The target was an acetyltransferase from Vibrionaceae.

Target sequence: MNIRHATEGDFDFLFDLKKYAEYGPITANFGWDEGVQRAMHEQEWEEARPEIIEVDGERVGCYLVQDKRDHWYFARFFIMPQMQGKGLGSKILSMVLAKADKLSMPVALCYLRGNRVGELYRRFGFEVTQETVNFIYMYRGCIEGRESPIIESNS

Starting binder sequence: MSRRELREMAEKLLEEMRRRLEEAEGDKEKQREIIAEFKERLAEYGIDLEDPAIRYIFLMLPFYFLRR

Modelled complex:
């Protein structure tokens, strides 16, 4: 497994990956419109470049970690259908959360209601903090009772 | 207003806007007016919607309804 920063050549792959992962939940919550989703993909791309997950030289997924100072925000976590159910998602989460724990950094995320990814997040210690009509919000505190990084003088 | 309350209020306004846009189906001028009205209502509570999911919904709505 190899992790690298996204480059311009990954733009179309990332849209296809988003569609594979979110077509169902987006359809159930809002309805799918290809043009709308492409326009939103362009905005997401301009805002941040995710990490690309590679297995045996093939692009198979992505994720994004954004530093919000007092917590990390975990976003755009998608894995290609043929790689699902093989423990890849658990490996990625373990790696990201081990880094967050080393830095005493809590992690927040949200996902579209109806997405099964929530089962995986719960197994890794995320707890639901709010449910709205379209979204489920989750939070995982840091190891030492979710304490502020002030004690560590880092963040 | 707490972040939790802002999220719930924003999604209620979104649902109200969706319903009104559906009632105005086929009338793009009316739909533009409705979207502008709701943008102003959301701005009255705070232009800086820092919640990524609420910001995502707010940016999506004009594309979603006016592209029909």
């Amino acid at each position: 497994m190899n992790i690298r920063h996204a480059t311009e050549g990954d733009f179309d792959f990332l849209f296809d990956l988003k569609k594979y992962a979110e077509y169902g939940p987006i359809t159930a919550n809002f309805g799918w419109d290809e043009g709308v989703q492409r326009a939103m993909h362009e905005q997401e791309w301009e805002e941040a470049r995710p990490e690309i997950i590679e297995v045996d030289g093939e692009r198979v997924g992505c994720y994004l970690v954004q530093d919000k100072r007092d917590h990390w925000y975990f976003a755009r976590f998608f894995i290609m259908p043929q790689m699902q159910g093989k423990g890849l998602g658990s490996k990625i989460l373990s790696m990201v959360l081990a880094k967050a724990d080393k830095l005493s950094m809590p992690v927040a995320l949200c996902y579209l209601r109806g997405n099964r990814v929530g089962e995986l997040y719960r197994r890794f210690g995320f707890e639901v903090t709010q449910e709205t009509v379209n979204f489920i919000y989750m939070y995982r505190g840091c190891i030492e009772g979710r304490e502020s990084p002030i004690i560590e003088s880092n963040s | 207003m707490s972040r939790r309350e802002l999220r719930e209020m924003a999604e209620k306004l979104l649902e109200e806007m969706r319903r009104r846009l559906e009632e105005a189906e086929g009338d793009k001028e009316k739909q533009r007016e409705i979207i502008a009205e709701f943008k102003e209502r959301l701005a009255e509570y705070g232009i800086d919607l820092e919640d990524p999911a609420i910001r995502y919904i707010f940016l999506m709505l004009p594309f979603y309804f006016l592209r029909r």

All structures and outcomes here were computed, and none was tested by experiment.

## Mutant 1

Predicted effect on affinity of changing binder arginine 4 to histidine (helix 1) and tyrosine 64 to aspartate (helix 3): detrimental. Neither this mutant nor the starting design could be placed reliably on the target, so contacts offered no explanation. The starting design remained the reference, the best design so far.

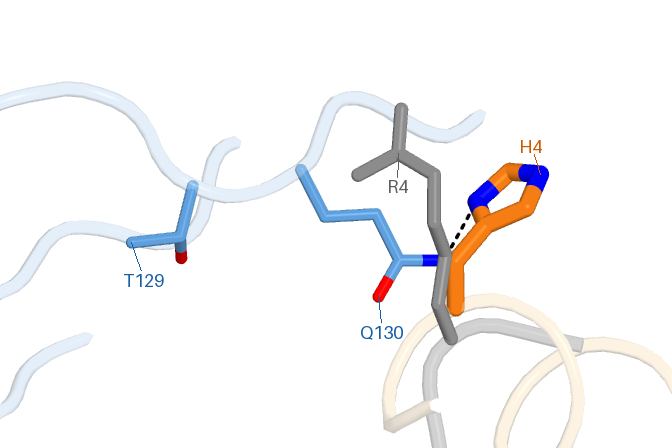
Arginine 4 to histidine near target Thr129 and Gln130, with the old side chain gray, the new one orange and target residues blue. In every panel, a dashed line is a polar contact in that particular model; a bond that most other predictions lack is treated as absent in the text.

## Mutant 2

With arginine 4 to asparagine and isoleucine 54 to tyrosine (helix 3), predicted affinity fell. Again there was no dependable binding mode to interpret, and both substitutions were dropped.

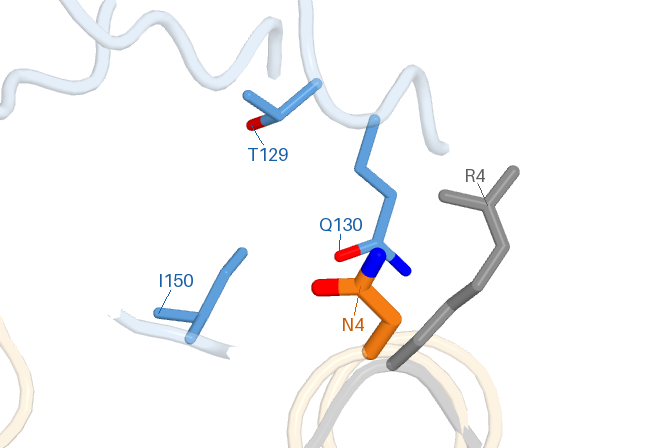
Arginine 4 to asparagine, with target Thr129, Gln130 and Ile150.

## Mutant 3

Phenylalanine 63 to glutamate pushed predicted binding sharply upward. The binder now took up a defined position, with Glu63 of helix 3 lying against the target's helical residues Val36 and Ala39. This spot may have suited a flexible, polar side chain better than a large hydrophobic ring, though these contacts hardly explained so large a gain. The mutant became the reference.

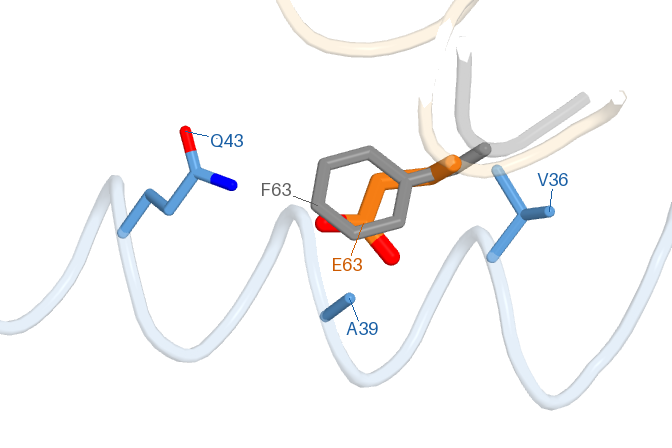
Phenylalanine 63 to glutamate, with target Val36, Ala39 and Gln43.

## Mutant 4

Due to tyrosine 56 to glutamate and isoleucine 57 to arginine, the modelled interaction was severely undermined. In helix 3 of the reference, Tyr56 rested on target Phe30 and Met40 and hydrogen-bonded to Gln37, while Ile57 touched Phe30 and Phe135. The mutant lost its defined position, plausibly because charges are costly to bury in such a hydrophobic patch. It was discarded.

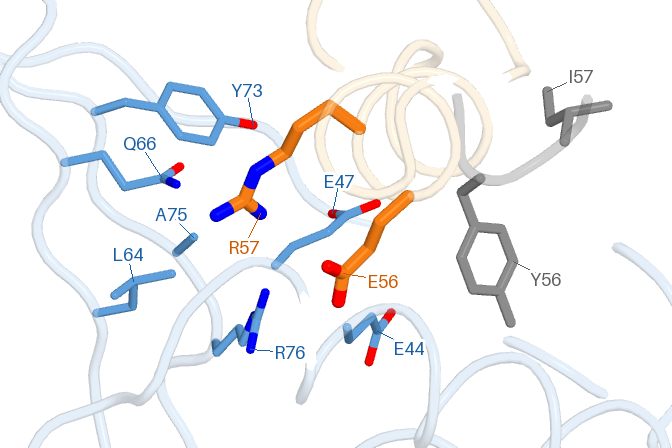
Tyrosine 56 to glutamate and isoleucine 57 to arginine, laid onto the earlier pose, with target residues including Glu44, Glu47, Tyr73 and Arg76.

## Mutant 5

For alanine 53 to glycine with glutamate 63 to histidine, predicted binding improved on the reference. Ala53 had touched target Phe135 and Tyr137, whereas Gly53 hydrogen-bonded to Tyr137 through its backbone. His63 kept the contacts with Val36 and Ala39. Binder Pro52 gained target Cys110 and Tyr137, and binder Tyr56 reached Phe135, although binder Leu59 left Met40. Removing the methyl group may have let helix 3 settle closer, but neither substitution was tried alone. Both were kept.

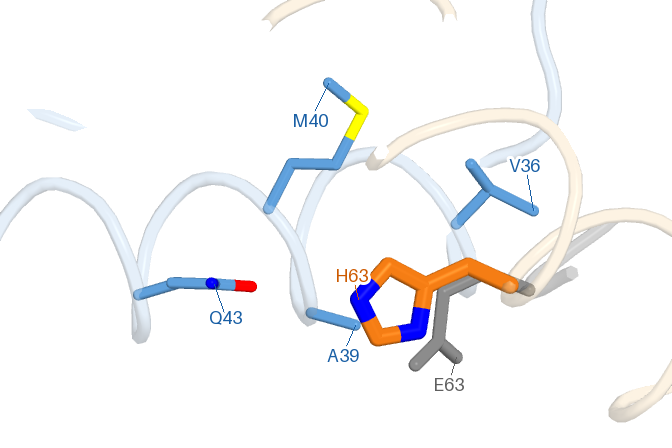
Glutamate 63 to histidine, with target Val36, Ala39, Met40 and Gln43.

## Mutant 6

Arginine 7 to alanine with aspartate 51 to proline greatly impaired predicted binding. Arg7, in helix 1, had hydrogen-bonded to target Gln130, lain against it and Tyr137, and formed a salt bridge with Glu152. Asp51, in the loop before helix 3, had hydrogen-bonded to Tyr137. Neither new side chain could supply those bonds, which may be why no reliable complex emerged. The reference stood.

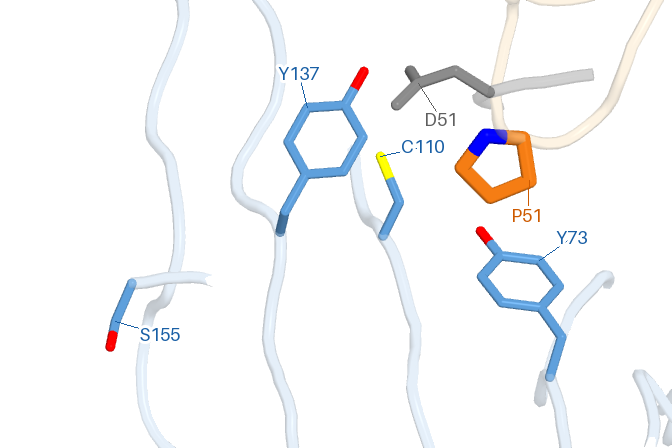
Aspartate 51 to proline, with target Tyr73, Cys110 and Tyr137.

## Mutant 7

Effect on affinity of glutamate 8 to aspartate: none expected. Glu8, in helix 1, had only grazed target Gln130. The shorter Asp8 hydrogen-bonded to it, but an exposed bond competes with water and probably added little. The substitution was not kept.

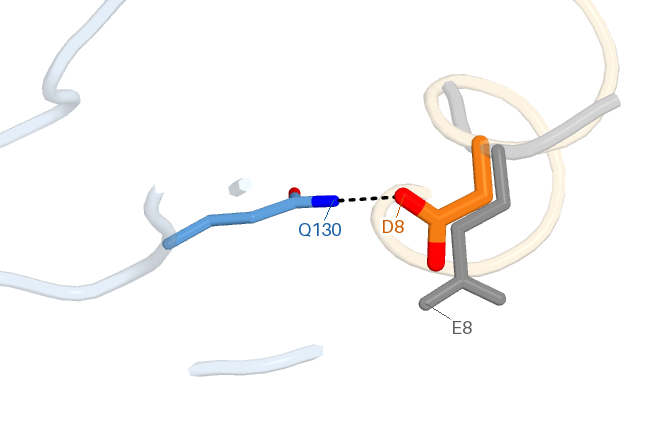
Glutamate 8 to aspartate, with target Gln130.

## Mutant 8

With arginine 7 to tyrosine and proline 52 to phenylalanine, predicted affinity fell steeply. Pro52 had nestled among target Tyr73, Cys110 and Tyr137 at the start of helix 3, while Arg7 had engaged Gln130, Tyr137 and Glu152. The mutant could not be placed with confidence and was dropped. Crowding at 52, loss of arginine's charge and reach at 7, or both could have been responsible.

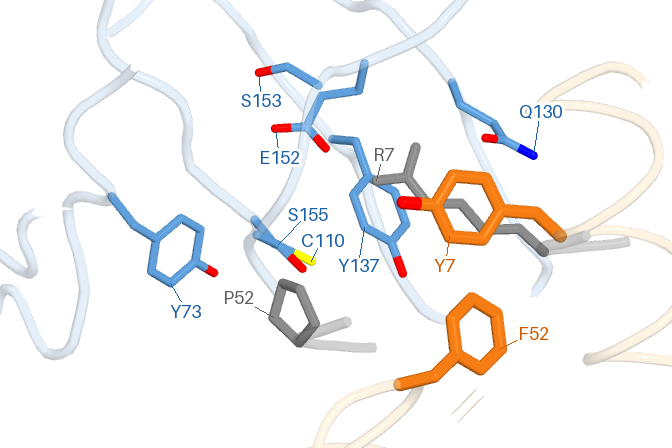
Proline 52 to phenylalanine and arginine 7 to tyrosine, laid onto the earlier pose, with target residues including Tyr73, Cys110, Gln130, Tyr137 and Glu152.

## Mutant 9

Arginine 7 to serine with arginine 67 to leucine pushed predicted binding far downward. No reliable complex remained, and the mutant was rejected. Arg67, in the terminal loop, had touched only target Gly35, so the likelier cause was serine being too short to take over Arg7's contacts. Every mutant lacking Arg7 had fared badly, though each carried a second substitution.

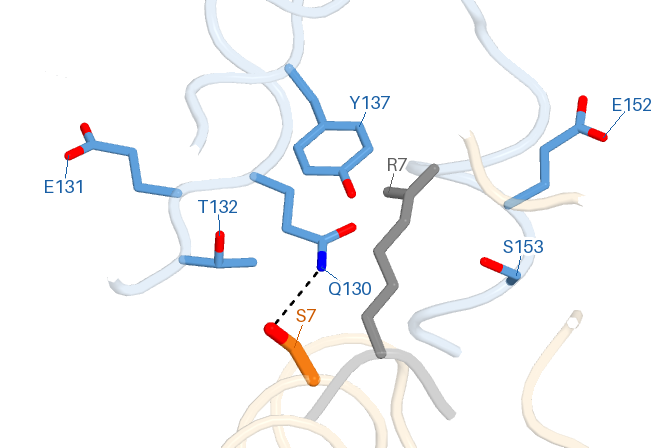
Arginine 7 to serine, with target residues including Gln130, Tyr137 and Glu152.

## Mutant 10

Due to glutamate 11 to proline, the modelled interaction was badly undermined. Glu11 had leaned on target Thr132 and hydrogen-bonded to the backbone of Val133. Proline could not make that bond and probably also distorted helix 1, which carries Arg7. The binder lost its defined position, and the reference was retained.

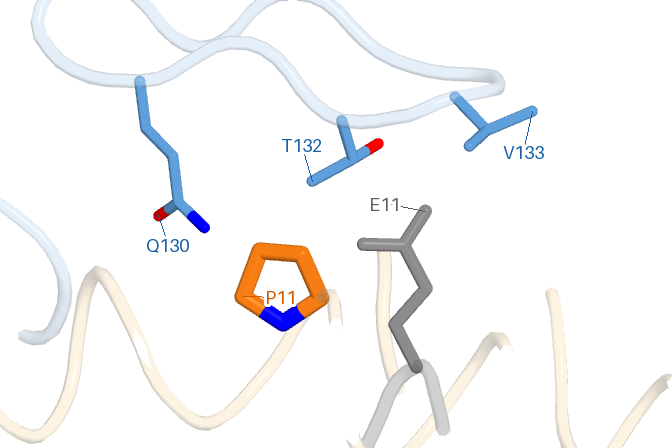
Glutamate 11 to proline, with target Gln130, Thr132 and Val133.

## Mutant 11

For arginine 4 to glutamate, leucine 59 to threonine and proline 62 to valine, predicted binding was better than the reference's. Glu4 kept the packing and backbone hydrogen bond with target Gln130 but lost arginine's bond to the Thr129 backbone. Leu59 had touched target Gln43; the smaller Thr59 lay on Met40 instead, and binder His63 now touched Met40 and hydrogen-bonded to Gln43. Binder Glu11 lost its bond to Val133, and binder Arg67 left Gly35.

Position 62 made no lasting target contact either way, but removing a proline may have regularized helix 3. The contributions could not be separated, and all three substitutions were carried forward.

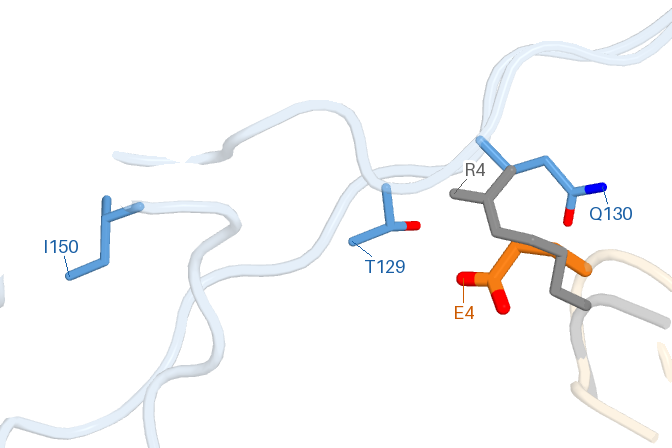
Arginine 4 to glutamate, with target Thr129, Gln130 and Ile150.

## Mutant 12

Tyrosine 56 to phenylalanine did not move predicted binding. The ring still sat on target Phe30, Met40 and Phe135, and also reached Ile26. This suggested that the hydroxyl was dispensable. The reference kept Tyr56.

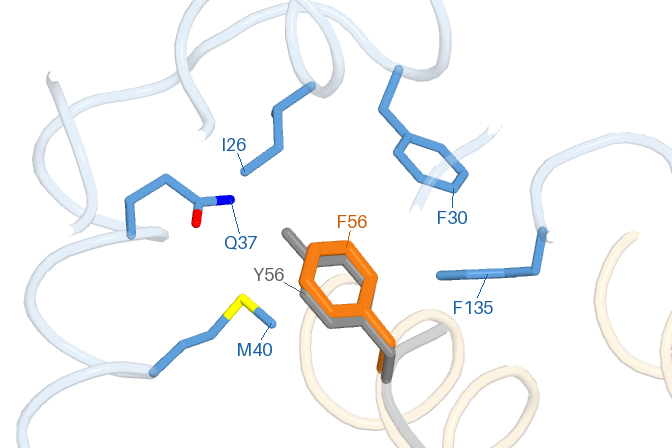
Tyrosine 56 to phenylalanine, with target Ile26, Phe30, Met40 and Phe135.

## Mutant 13

Predicted effect on affinity of aspartate 51 to glutamate with proline 52 to tyrosine: strongly detrimental. The binder shifted. Glu51 traded Asp51's hold on target Tyr137 for a hydrogen bond to His71 and contact with Tyr73. Tyr52 made a backbone bond to Tyr137 but lost proline's packing.

Binder Glu4 lost its bond to Gln130, and binder Glu11 left Thr132. Binder Asp48 gained a salt bridge with target Lys68, but binder Glu50 came close to the like charges of target Glu44 and Glu47. The larger side chains had probably displaced the binder, and both were dropped.

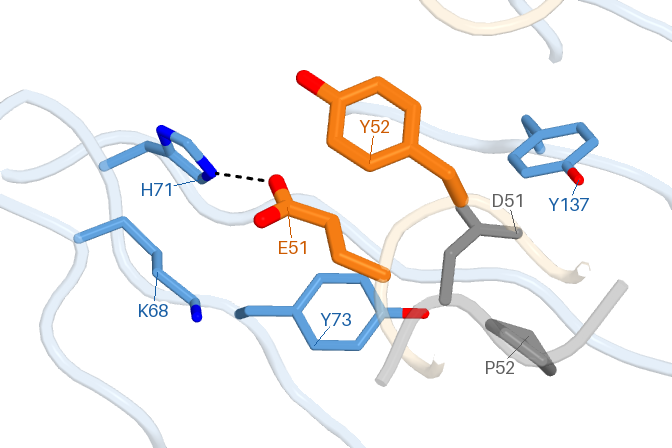
Aspartate 51 to glutamate and proline 52 to tyrosine, with the old binder laid onto the new pose and target Lys68, His71, Tyr73 and Tyr137.

## Mutant 14

With glutamate 11 to aspartate, tyrosine 56 to leucine and histidine 63 to glycine, predicted affinity fell sharply. The substitutions shortened the side chain bonded to target Thr132, removed the ring on Phe30, Met40 and Phe135, and stripped away the side chain on Ala39, Met40 and Gln43. Any of these could have cost the binder its defined position. None was kept.

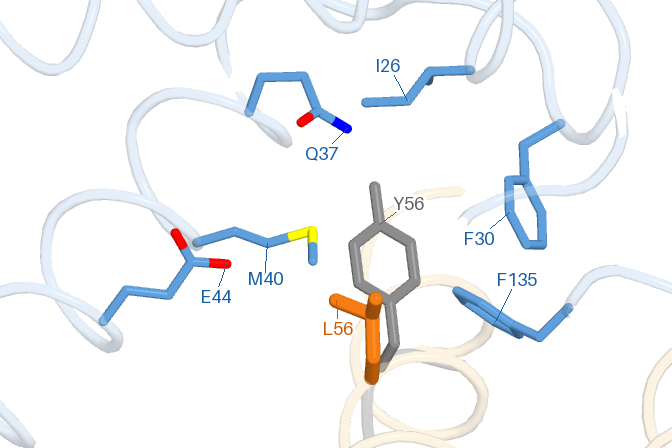
Tyrosine 56 to leucine, with target residues including Phe30, Met40 and Phe135.

## Mutant 15

Glutamate 8 to tryptophan, arginine 55 to asparagine and tyrosine 64 to tryptophan together left predicted binding about level. Trp8 lay on target Thr132 and Val133, Trp64 extended Tyr64's contact with Val36 to Gly31 and Asp33, and binder Glu11 regained its bond to the Val133 backbone. Asn55, however, lost Arg55's salt bridge to target Glu47. Gains and losses may have cancelled, or each mattered little. The reference was unchanged.

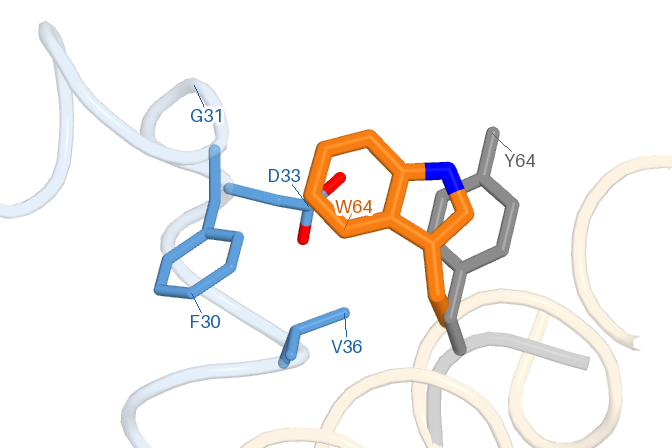
Tyrosine 64 to tryptophan, with target Phe30, Gly31, Asp33 and Val36.

## Mutant 16

After arginine 3 to lysine, the modelled interaction was essentially undisturbed. Both positive side chains, near the start of helix 1, merely brushed target Gln130. Binder Arg67 returned to Gly35 and hydrogen-bonded to its backbone, without evident benefit. The substitution was not adopted.

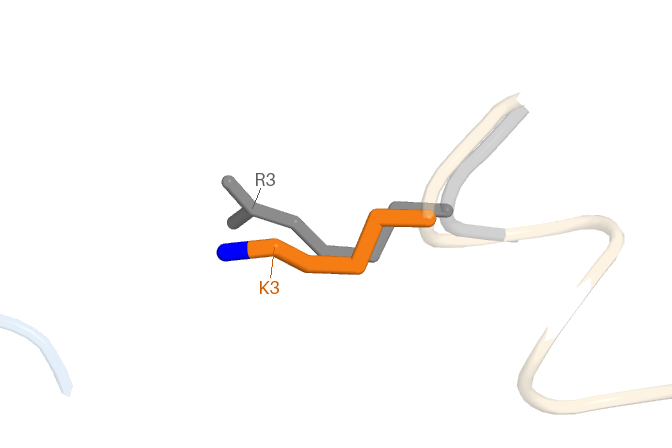
Arginine 3 to lysine, with no target residue close enough to be drawn.

## Mutant 17

For proline 52 to methionine, predicted binding was weaker than the reference's. Met52 kept target Tyr73 but lost Cys110 and Tyr137, and neighboring binder Gly53 lost its backbone bond to Tyr137. Together with the phenylalanine and tyrosine mutants, this suggested that the site preferred proline's compact, rigid ring to a larger side chain. Pro52 stayed.

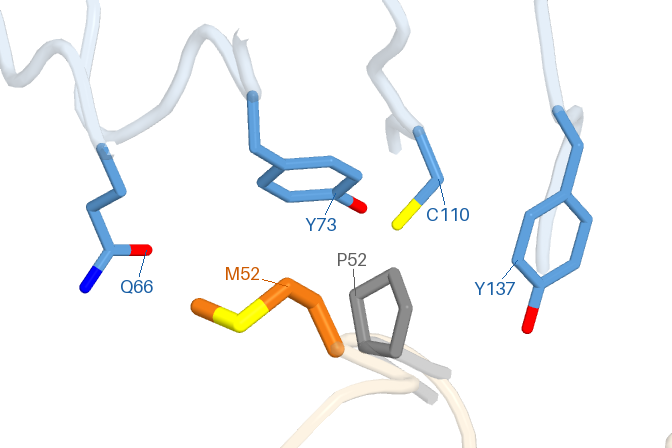
Proline 52 to methionine, with target Gln66, Tyr73, Cys110 and Tyr137.

## Mutant 18

Methionine 9 to leucine with alanine 10 to glycine improved predicted binding. Neither helix 1 position had persistent contact with the target before or after, so the interface did not explain the gain. A change in the binder's internal packing was one possibility. This mutant became the reference.

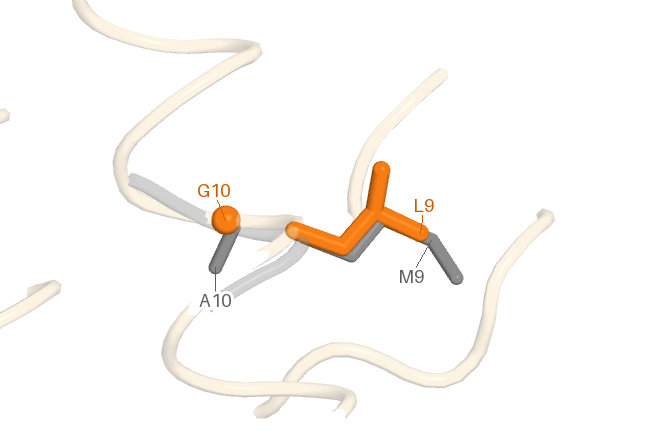
Methionine 9 to leucine and alanine 10 to glycine, with no target residue close enough to be drawn.

## Mutant 19

Effect on affinity of tyrosine 56 to phenylalanine in the new reference: none expected. As before, Phe56 added target Ile26 to the contacts with Phe30, Met40 and Phe135, and either ring appeared to serve. Tyr56 was retained.

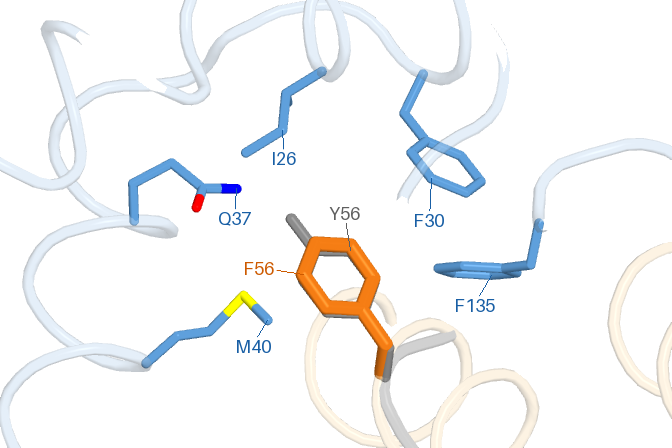
Tyrosine 56 to phenylalanine, with target Ile26, Phe30, Met40 and Phe135.

## Final design and target preferences

Mutant 18 was the best overall, with a confidently modelled interface and far better predicted binding than the start. It differed from the starting design by Glu4, Leu9, Gly10, Gly53, Thr59, Val62 and His63.

Final binder sequence: MSREELRELGEKLLEEMRRRLEEAEGDKEKQREIIAEFKERLAEYGIDLEDPGIRYIFTMLVHYFLRR

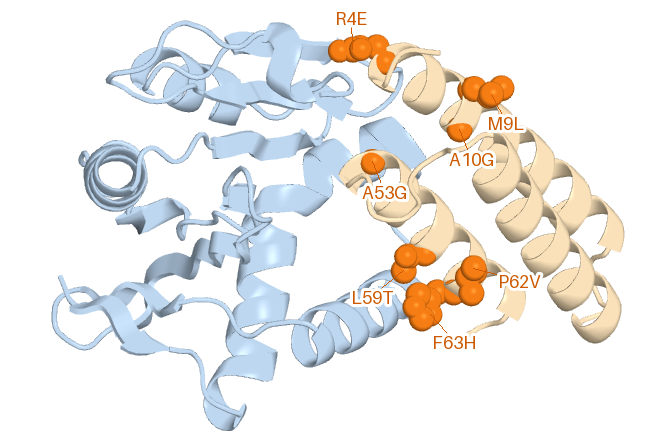
The final complex, with the target pale blue, the binder pale orange and side chains that differ from the start as orange spheres.

The predictions favored hydrophobic cover for target Phe30, Met40 and Phe135, supplied by an aromatic ring at binder position 56 together with Ile57 and Met60, and bordered by Thr59. Around target Tyr137 they favored compact residues: Asp51 for its hydrogen bond, Pro52 for its fit against Tyr73 and Cys110, and Gly53 for a close backbone approach. Binder position 63 did best with a polar side chain that could also pack, ultimately histidine against target Ala39, Met40 and Gln43.

On helix 1, the predictions favored long polar side chains, with Arg7 reaching target Gln130 and Tyr137, and Glu11 reaching Thr132. Binder positions 3 and 8 appeared tolerant, and extra contacts at the edge brought no clear gain. They disfavored phenylalanine at 63, proline at 11 and larger residues at 52. On the weaker evidence of combined substitutions, they also argued against charges at 56 and 57, and against replacing Arg7 or Asp51.